A tryptophan on a helix near the C-terminus, flanked by a phenylalanine and charged side chains, was the most distinctive residue of the site examined here. The target was a helix-hairpin-helix DNA-binding motif class 1 domain-containing protein from Gammaproteobacteria, and the binder was a 118-residue nanobody (VHH).

Target sequence: MAGTVKKRAKVKNTSSLETIEGVGPKRRQMLLKYMGGLQGLRNASVEEIAKVPGISQGLAEKIFWSLKH

Starting nanobody: QVQLVESGGGLVQPGGSLRLSCAASGFTFSKYFMTWVRQAPGKGPEWIAVIFGDGRYDRTDSTKGRFTISRDNAKNTLYLQMTSLKPEDTALYYCAKESYTRNGKEYRGPGTQVTVSS

Modelled complex:
Amino acid sequence: MAGTVKKRAKVKNTSSLETIEGVGPKRRQMLLKYMGGLQGLRNASVEEIAKVPGISQGLAEKIFWSLKH
Amino acid sequence: QVQLVESGGGLVQPGGSLRLSCAASGFTFSKYFMTWVRQAPGKGPEWIAVIFGDGRYDRTDSTKGRFTISRDNAKNTLYLQMTSLKPEDTALYYCAKESYTRNGKEYRGPGTQVTVSS
Repeated sequence: MAGTVKKRAKVKNTSSLETIEGVGPKRRQMLLKYMGGLQGLRNASVEEIAKVPGISQGLAEKIFWSLKH
Repeated sequence: QVQLVESGGGLVQPGGSLRLSCAASGFTFSKYFMTWVRQAPGKGPEWIAVIFGDGRYDRTDSTKGRFTISRDNAKNTLYLQMTSLKPEDTALYYCAKESYTRNGKEYRGPGTQVTVSS
């Protein structure tokens, strides 16, 4: 794929939702509400995260990656 | 079934470069983020970089910008371009894929050995 490097996103601390690019206070509240807290979110699949209003497939991937250990 | 096969490792002198490849099959490659991980002797696994299906990526600061992850979705291939290699980069390098399901598996290849020695 020509030009395979897109704008590099900075490496972030993955210990909290607010450090994930694209997850501000509003999206954090929605994620926690729909998943029943941080533990529910940590156990969610990408498909489940993407069903939260305002969360695209790509953002769901980033959230999933950031919370998966 | 998911298969990941790494290649491109070898013996290189300090300051040298290598390009690692990871050939992927058994899934729709473009729909999954992919990672490179390395494991040096006597250490635990160290995540190096992640690249998402749309090509955006993050990488660890530990390589100080010397390594670049990329992907070619048309060829189902993941890459790690390594430059300015140092002896501390000696490790088994492997690529990984997540299942995206609840309690899903991480799939890994067998890895490719990179040895940096003067």

All structures and binding effects were predicted by computation, and experiments might show something different. Residues were numbered sequentially along each chain, not by an antibody scheme. Each round made one replacement in the incumbent, the best design up to that point. The first incumbent, the starting nanobody, could not be placed reliably on the target.

Once Asp54Pro was made in CDR2 in round 1, the binder was predicted to grip the target more loosely than the incumbent. Proline removed a negative charge and restricted the backbone, but neither design had a dependable pose from which to read a cause.

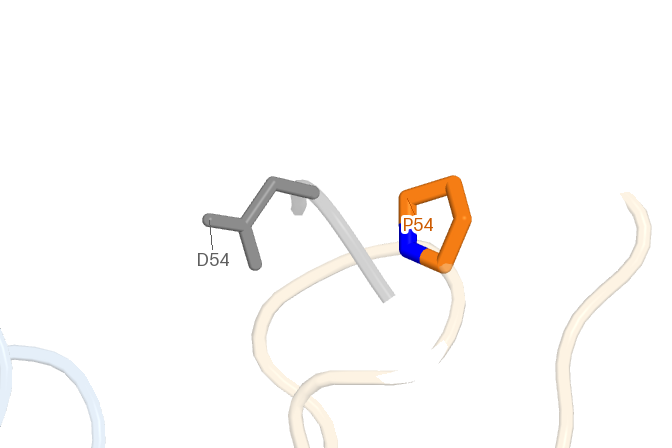
Asp54Pro is shown with the old binder laid onto the new pose, the old side chain gray and the new one orange; target residues, blue in close-ups, were too distant to draw. Only one of the repeated predictions is pictured each time, with dashes for its possible hydrogen bonds; only those that persist from model to model count as bonds in the text.

Following Val50Lys in round 2, the nanobody was expected to bind less tightly. A small hydrophobic side chain in CDR2 became long and charged. The binding geometry remained uncertain, so no contact could account for the decline.

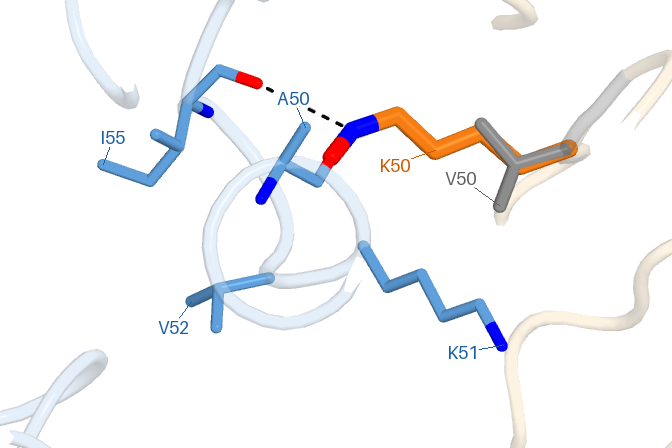
Val50Lys, with the old binder laid onto the new pose, is shown near target Ala50, Lys51, Val52 and Ile55.

Carrying Glu98Asp in CDR3, the round 3 variant bound less readily in the model. The replacement kept the negative charge and shortened its reach, but no target partner could be assigned to either acid.

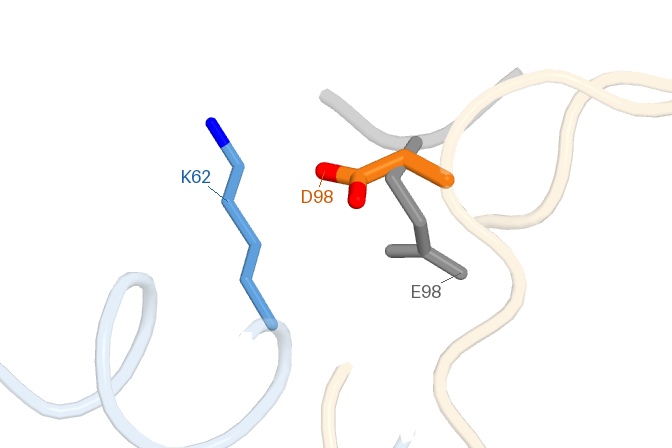
Glu98Asp is shown beside target Lys62, with the old binder superposed on the new pose.

Once Val50Tyr was introduced in round 4, the predicted grip was looser than the incumbent's. Tyrosine and lysine are both larger than valine, which might indicate limited room at this CDR2 position, although there was no trustworthy complex to confirm it.

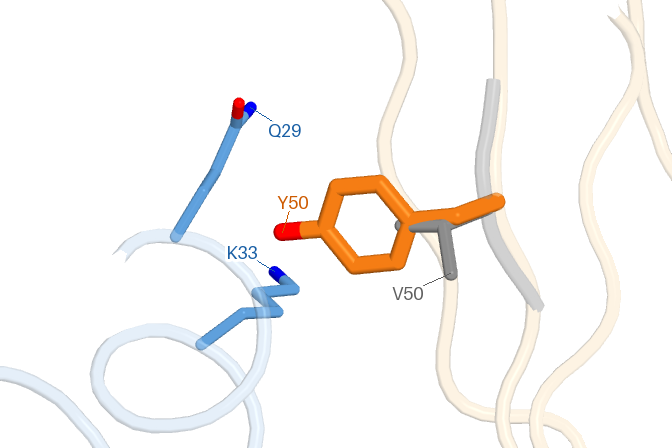
Val50Tyr is shown near target Gln29 and Lys33, with the old binder laid onto the new pose.

Following Tyr100Trp in round 5, computed binding was weaker. This CDR3 position stayed aromatic but gained bulk and lost its hydroxyl. The pose was still unresolved, leaving the result unexplained.

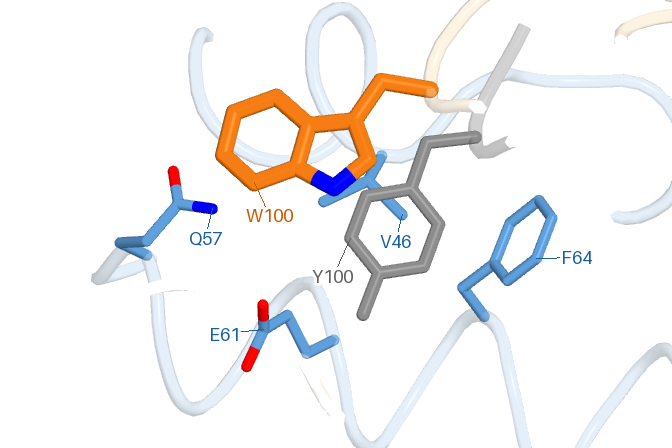
Tyr100Trp is shown with target Val46, Gln57, Glu61 and Phe64.

With Arg102Gly in round 6, the nanobody was predicted to bind less readily. Glycine removed a positive charge from CDR3 and may have loosened the loop, but neither effect could be tied to a contact.

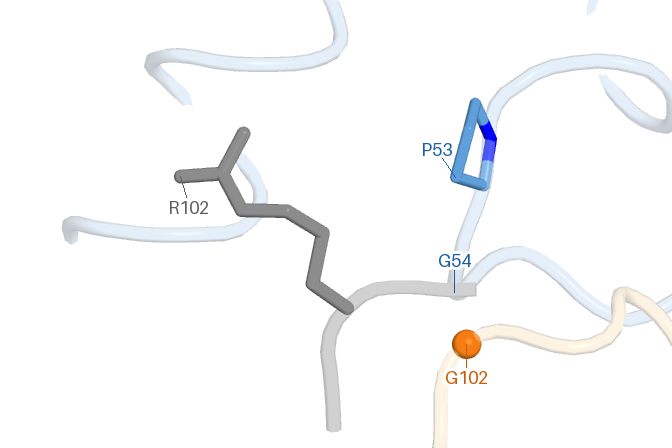
Arg102Gly is shown near target Pro53 and Gly54, with the old binder superposed on the new pose.

Once Phe52Gln was made in round 7, the modelled hold on the target loosened. A polar amide took the place of an aromatic ring in CDR2, again without a credible placement to interpret. The starting design remained the incumbent.

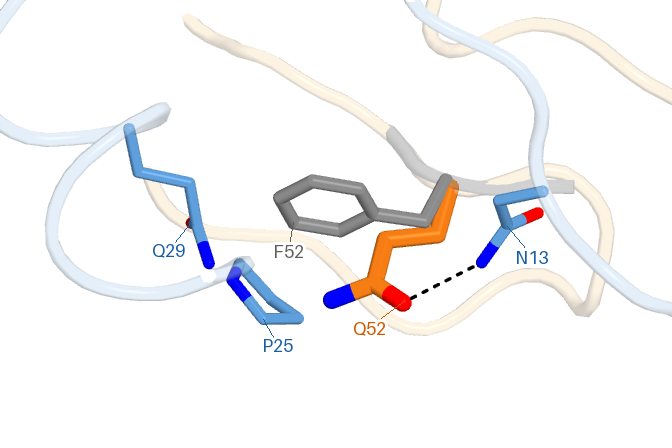
Phe52Gln, with the old binder laid onto the new pose, is shown near target Asn13, Pro25 and Gln29.

Following Arg56Ser in round 8, the nanobody was predicted to bind far more tightly. A well-defined complex emerged, in which Ser56 of CDR2 formed a hydrogen bond to target Lys62. A long, positive arginine would plausibly have crowded or repelled that lysine, so its removal may have mattered more than the new bond. The variant became the incumbent.

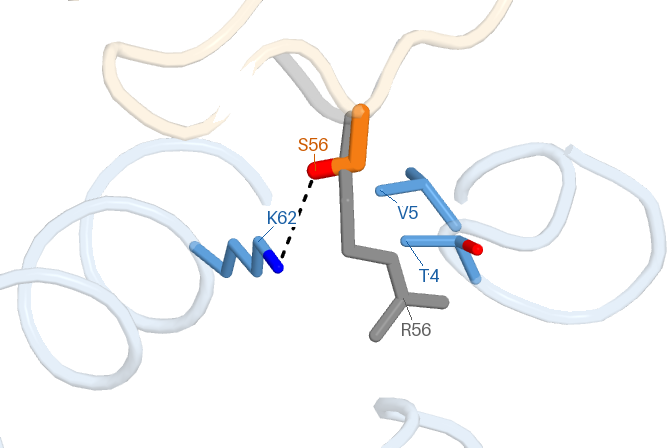
Arg56Ser is shown with target Thr4, Val5 and Lys62, the old binder laid onto the new pose.

Bearing Phe52His, the round 9 variant bound far less readily in the model. In the incumbent, the CDR2 phenylalanine lay against target Glu61, Lys62 and Trp65, the helical tryptophan. With histidine, the binder no longer had a reliable position. The smaller, more polar ring was probably a poor match for the indole and the aliphatic stems of its charged neighbours.

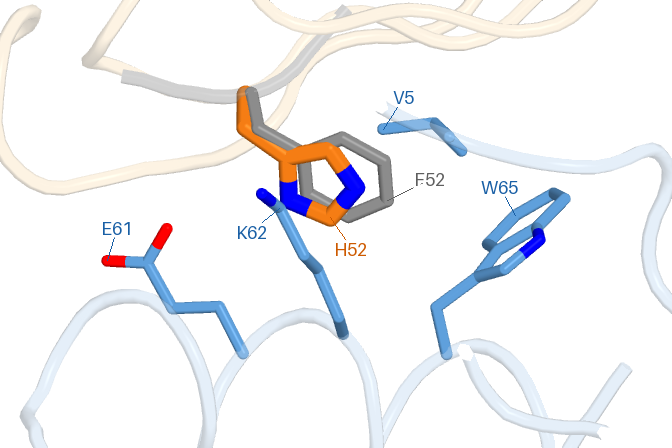
Phe52His is shown with target Val5, Glu61, Lys62 and Trp65, the variant laid onto the earlier design's pose.

Once Phe33Leu was made in CDR1 in round 10, the binder was expected to grip more loosely. Phenylalanine had touched target Phe64 and Trp65, whereas leucine reached only Trp65. The pose shifted, bringing binder Glu98 against target Lys68 and letting binder Arg102 hydrogen-bond to target Asn43. These additions apparently did not make up for the lost aromatic packing.

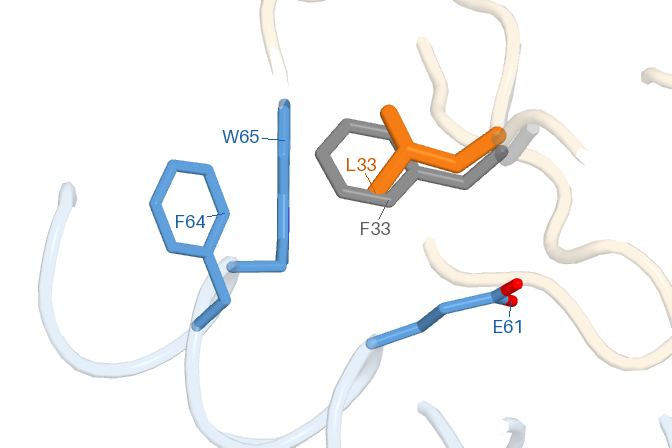
Phe33Leu is shown with target Glu61, Phe64 and Trp65.

Following Gly53Arg in round 11, predicted binding tightened. The CDR2 glycine had only grazed target Glu61, while arginine rested against it and formed a salt bridge. The binder shifted, and its Phe52 lost contact with the same glutamate, but the new charge pair seemed to outweigh that cost. The replacement was carried forward, making Gly53Arg/Arg56Ser the incumbent.

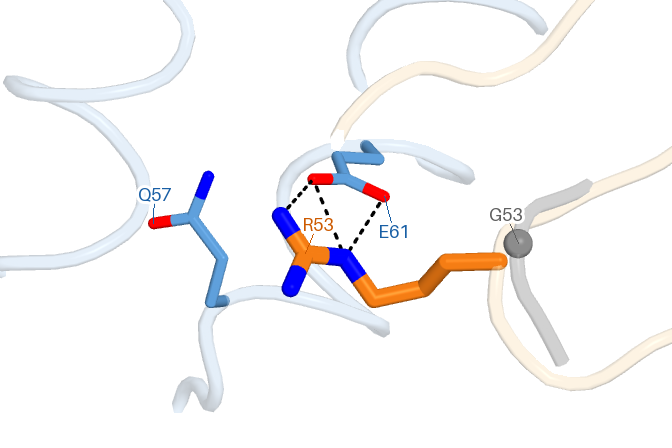
Gly53Arg is shown with target Gln57 and Glu61.

With Arg102Gly, tested on this incumbent in round 12, the nanobody was computed to bind about as before. The CDR3 arginine had contacted target Ala44 and formed a salt bridge with Glu48. Glycine merely brushed target Asn43, Ala44, Ser45, Phe64 and Lys68, while binder Tyr100 gained a hydrogen bond to target Glu61. That bond may have offset the loss, and the contrast with round 6 suggested a dependence on the surrounding sequence. Arg102 was retained.

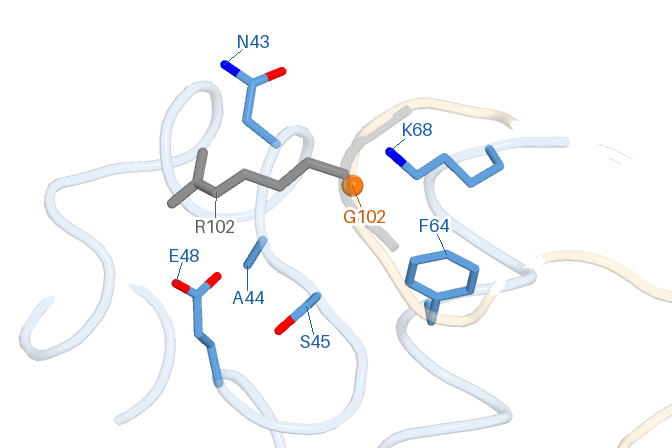
Arg102Gly is shown with target Asn43, Ala44, Ser45, Glu48, Phe64 and Lys68.

Once Phe33Leu was repeated in round 13, now alongside binder Arg53, the predicted grip was far looser than the incumbent's. The phenylalanine had spanned target Glu61, Phe64 and Trp65, and the leucine variant could not be placed with any certainty. Together with round 10, this implied that hydrophobicity alone was insufficient and that the broad, flat ring mattered.

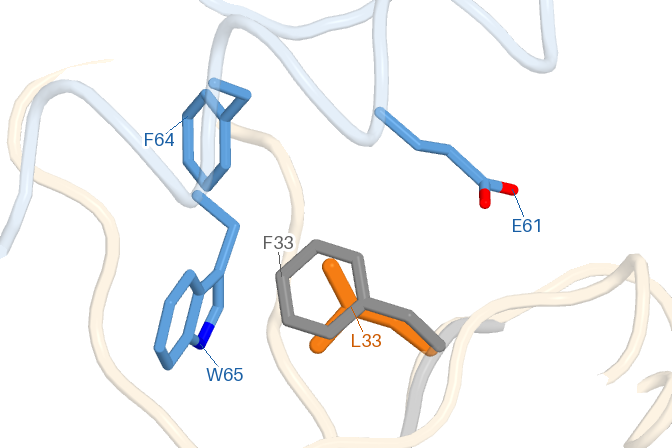
Phe33Leu is shown beside target Glu61, Phe64 and Trp65.

Following Tyr100Lys in round 14, the nanobody was expected to bind less tightly. This CDR3 position kept its packing and main-chain hydrogen bond with target Val46 but lost contact with target Glu61, despite the complementary charge. In the shifted pose, binder Phe52 met Glu61, and binder Arg53 gained contact with target Gln57 and a backbone hydrogen bond to Glu61. However, binder Glu98 lost its hydrogen bond to target His69, and binder Arg102 its salt bridge to target Glu48. The tyrosine ring may therefore have helped to position CDR3.

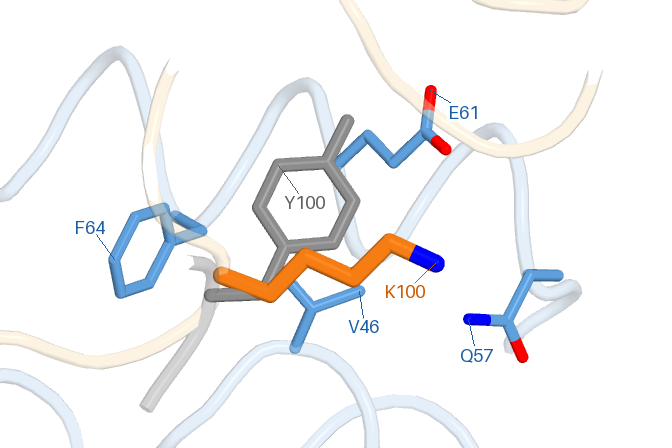
Tyr100Lys is shown with target Val46, Gln57, Glu61 and Phe64.

Carrying Asp54Tyr, the round 15 variant was predicted to bind far less readily. The CDR2 aspartate had formed a salt bridge with target Lys62, and with tyrosine no dependable complex remained. A bulky, neutral ring presumably could not substitute for that charge pair. Proline had also removed the acid in round 1, although in a design whose pose was unknown.

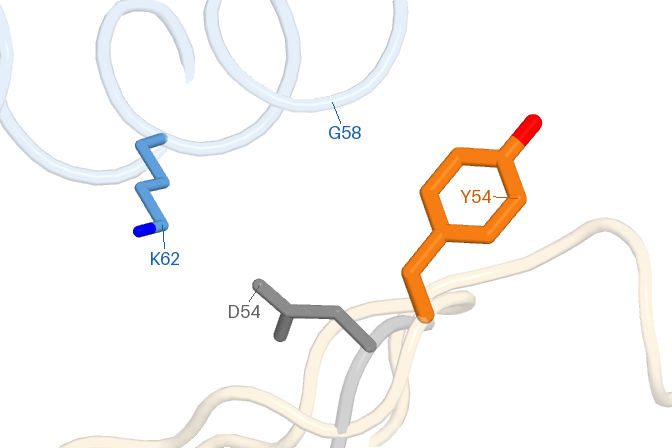
Asp54Tyr is shown with target Gly58 and Lys62.

Once Phe52Arg was made in round 16, the computed grip was far looser. Phenylalanine had rested on target Lys62 and Trp65, whereas arginine left the binding mode undefined. It may have both sacrificed ring packing and brought a positive charge next to the lysine. Glutamine, histidine and arginine had thus all fared worse, consistent with a preference for a nonpolar ring at this CDR2 position.

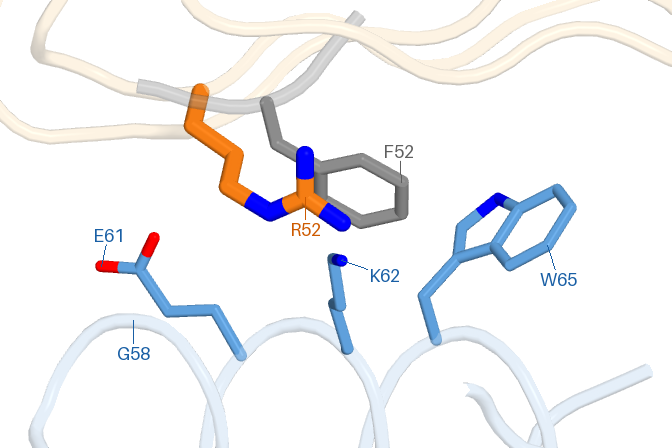
Phe52Arg is shown with target Gly58, Glu61, Lys62 and Trp65.

Following Ser56Pro in round 17, the nanobody was predicted to bind about as tightly as the incumbent. Proline gave up the hydrogen bond to target Lys62 and made no persistent contact of its own. As the pose moved, binder Phe52, Tyr57 and Glu98 settled against target Glu61, Trp65 and His69, respectively, while binder Arg102 lost its salt bridge to target Glu48. The serine's bond thus appeared dispensable, supporting the inference that round 8 owed much to removing arginine. Ser56 was kept.

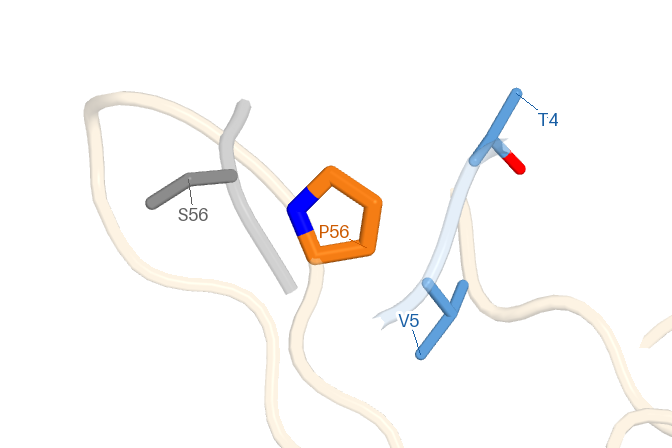
Ser56Pro is shown near target Thr4 and Val5, with the old binder laid onto the new pose.

With Arg53Met in round 18, the nanobody bound far less readily in the model. Methionine still lay against target Glu61 but could not form the salt bridge, and a new hydrogen bond from binder Tyr100 to that glutamate did not compensate. Because a long side chain and its packing were preserved, the comparison pointed to charge as the main contribution of this CDR2 arginine.

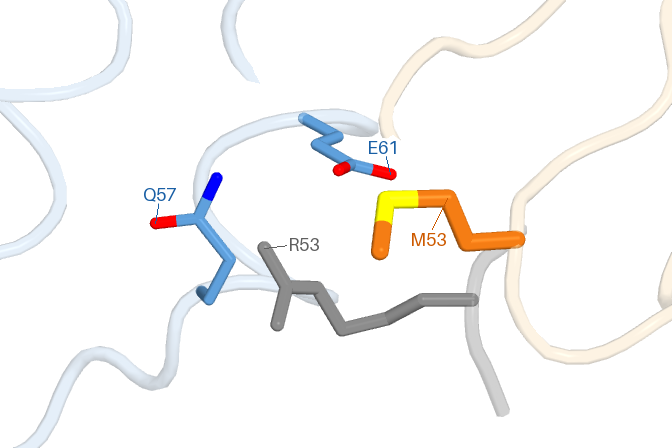
Arg53Met is shown with target Gln57 and Glu61.

Once Glu98Arg was made in round 19, the binder was predicted to grip more tightly than the incumbent. The CDR3 glutamate had hydrogen-bonded to target His69, whereas arginine lay against target Phe64. Binder Arg102 also gained contacts with target Asn43 and Ser45 and a backbone hydrogen bond to target Lys68. Arginine's long stem and flat, cationic head suit an aromatic surface, and the gain may have reflected both this contact and a better-seated loop. The replacement was kept.

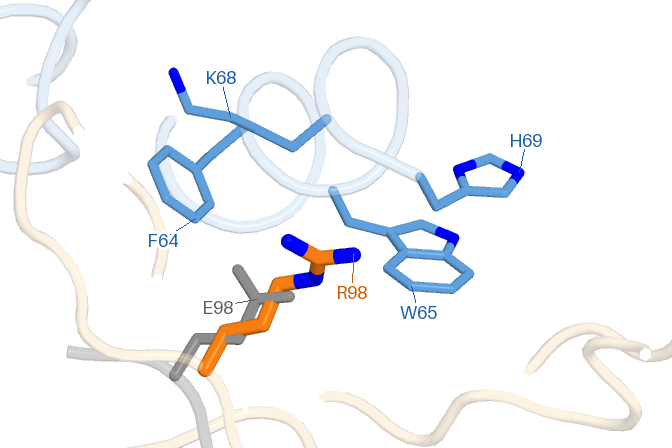
Glu98Arg is shown with target Phe64, Trp65, Lys68 and His69.

The best design of the series was Gly53Arg/Arg56Ser/Glu98Arg. Its predicted binding was far better than that of the starting nanobody, and its interface was modelled with confidence.

Final sequence: QVQLVESGGGLVQPGGSLRLSCAASGFTFSKYFMTWVRQAPGKGPEWIAVIFRDGSYDRTDSTKGRFTISRDNAKNTLYLQMTSLKPEDTALYYCAKRSYTRNGKEYRGPGTQVTVSS

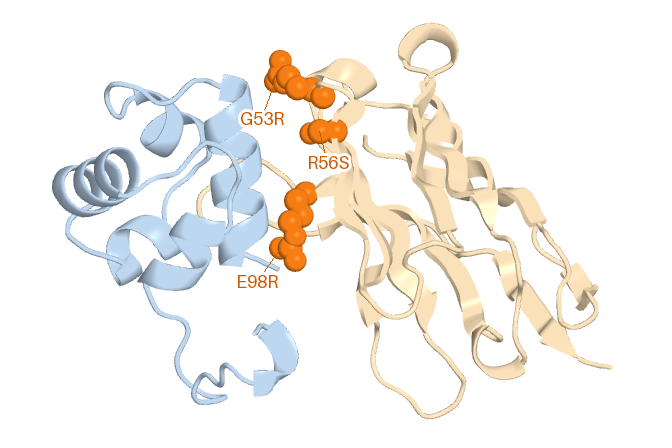
The whole final complex is shown with the target pale blue, the binder pale orange and the side chains of Gly53Arg/Arg56Ser/Glu98Arg as orange spheres.

Overall, the predictions favored a binder that surrounded target Trp65 with largely nonpolar side chains. Binder Phe33, Thr35, Val50, Phe52 and framework Trp47 all met this residue, with Phe33 also covering target Glu61 and Phe64. Phenylalanine was preferred to leucine at binder position 33 and to polar or charged residues at 52. Valine outranked larger residues at 50, though only in designs without a reliable pose, and positions 35 and 47 were not varied.

Around that core, the predictions favored complementary charges in CDR2: a positive side chain at 53 for target Glu61, an acid at 54 for target Lys62, and a small, neutral residue at 56. In CDR3 they favored arginine over an acid at 98, against target Phe64, and tyrosine at 100, against target Val46 and Glu61. The salt bridge from binder Arg102 to target Glu48 appeared less important, although it was not retested after Glu98Arg. The changes to avoid, by these predictions, were removing either phenylalanine ring from the core, neutralizing binder position 53 or 54, and placing arginine at 52 or 56, beside target Lys62.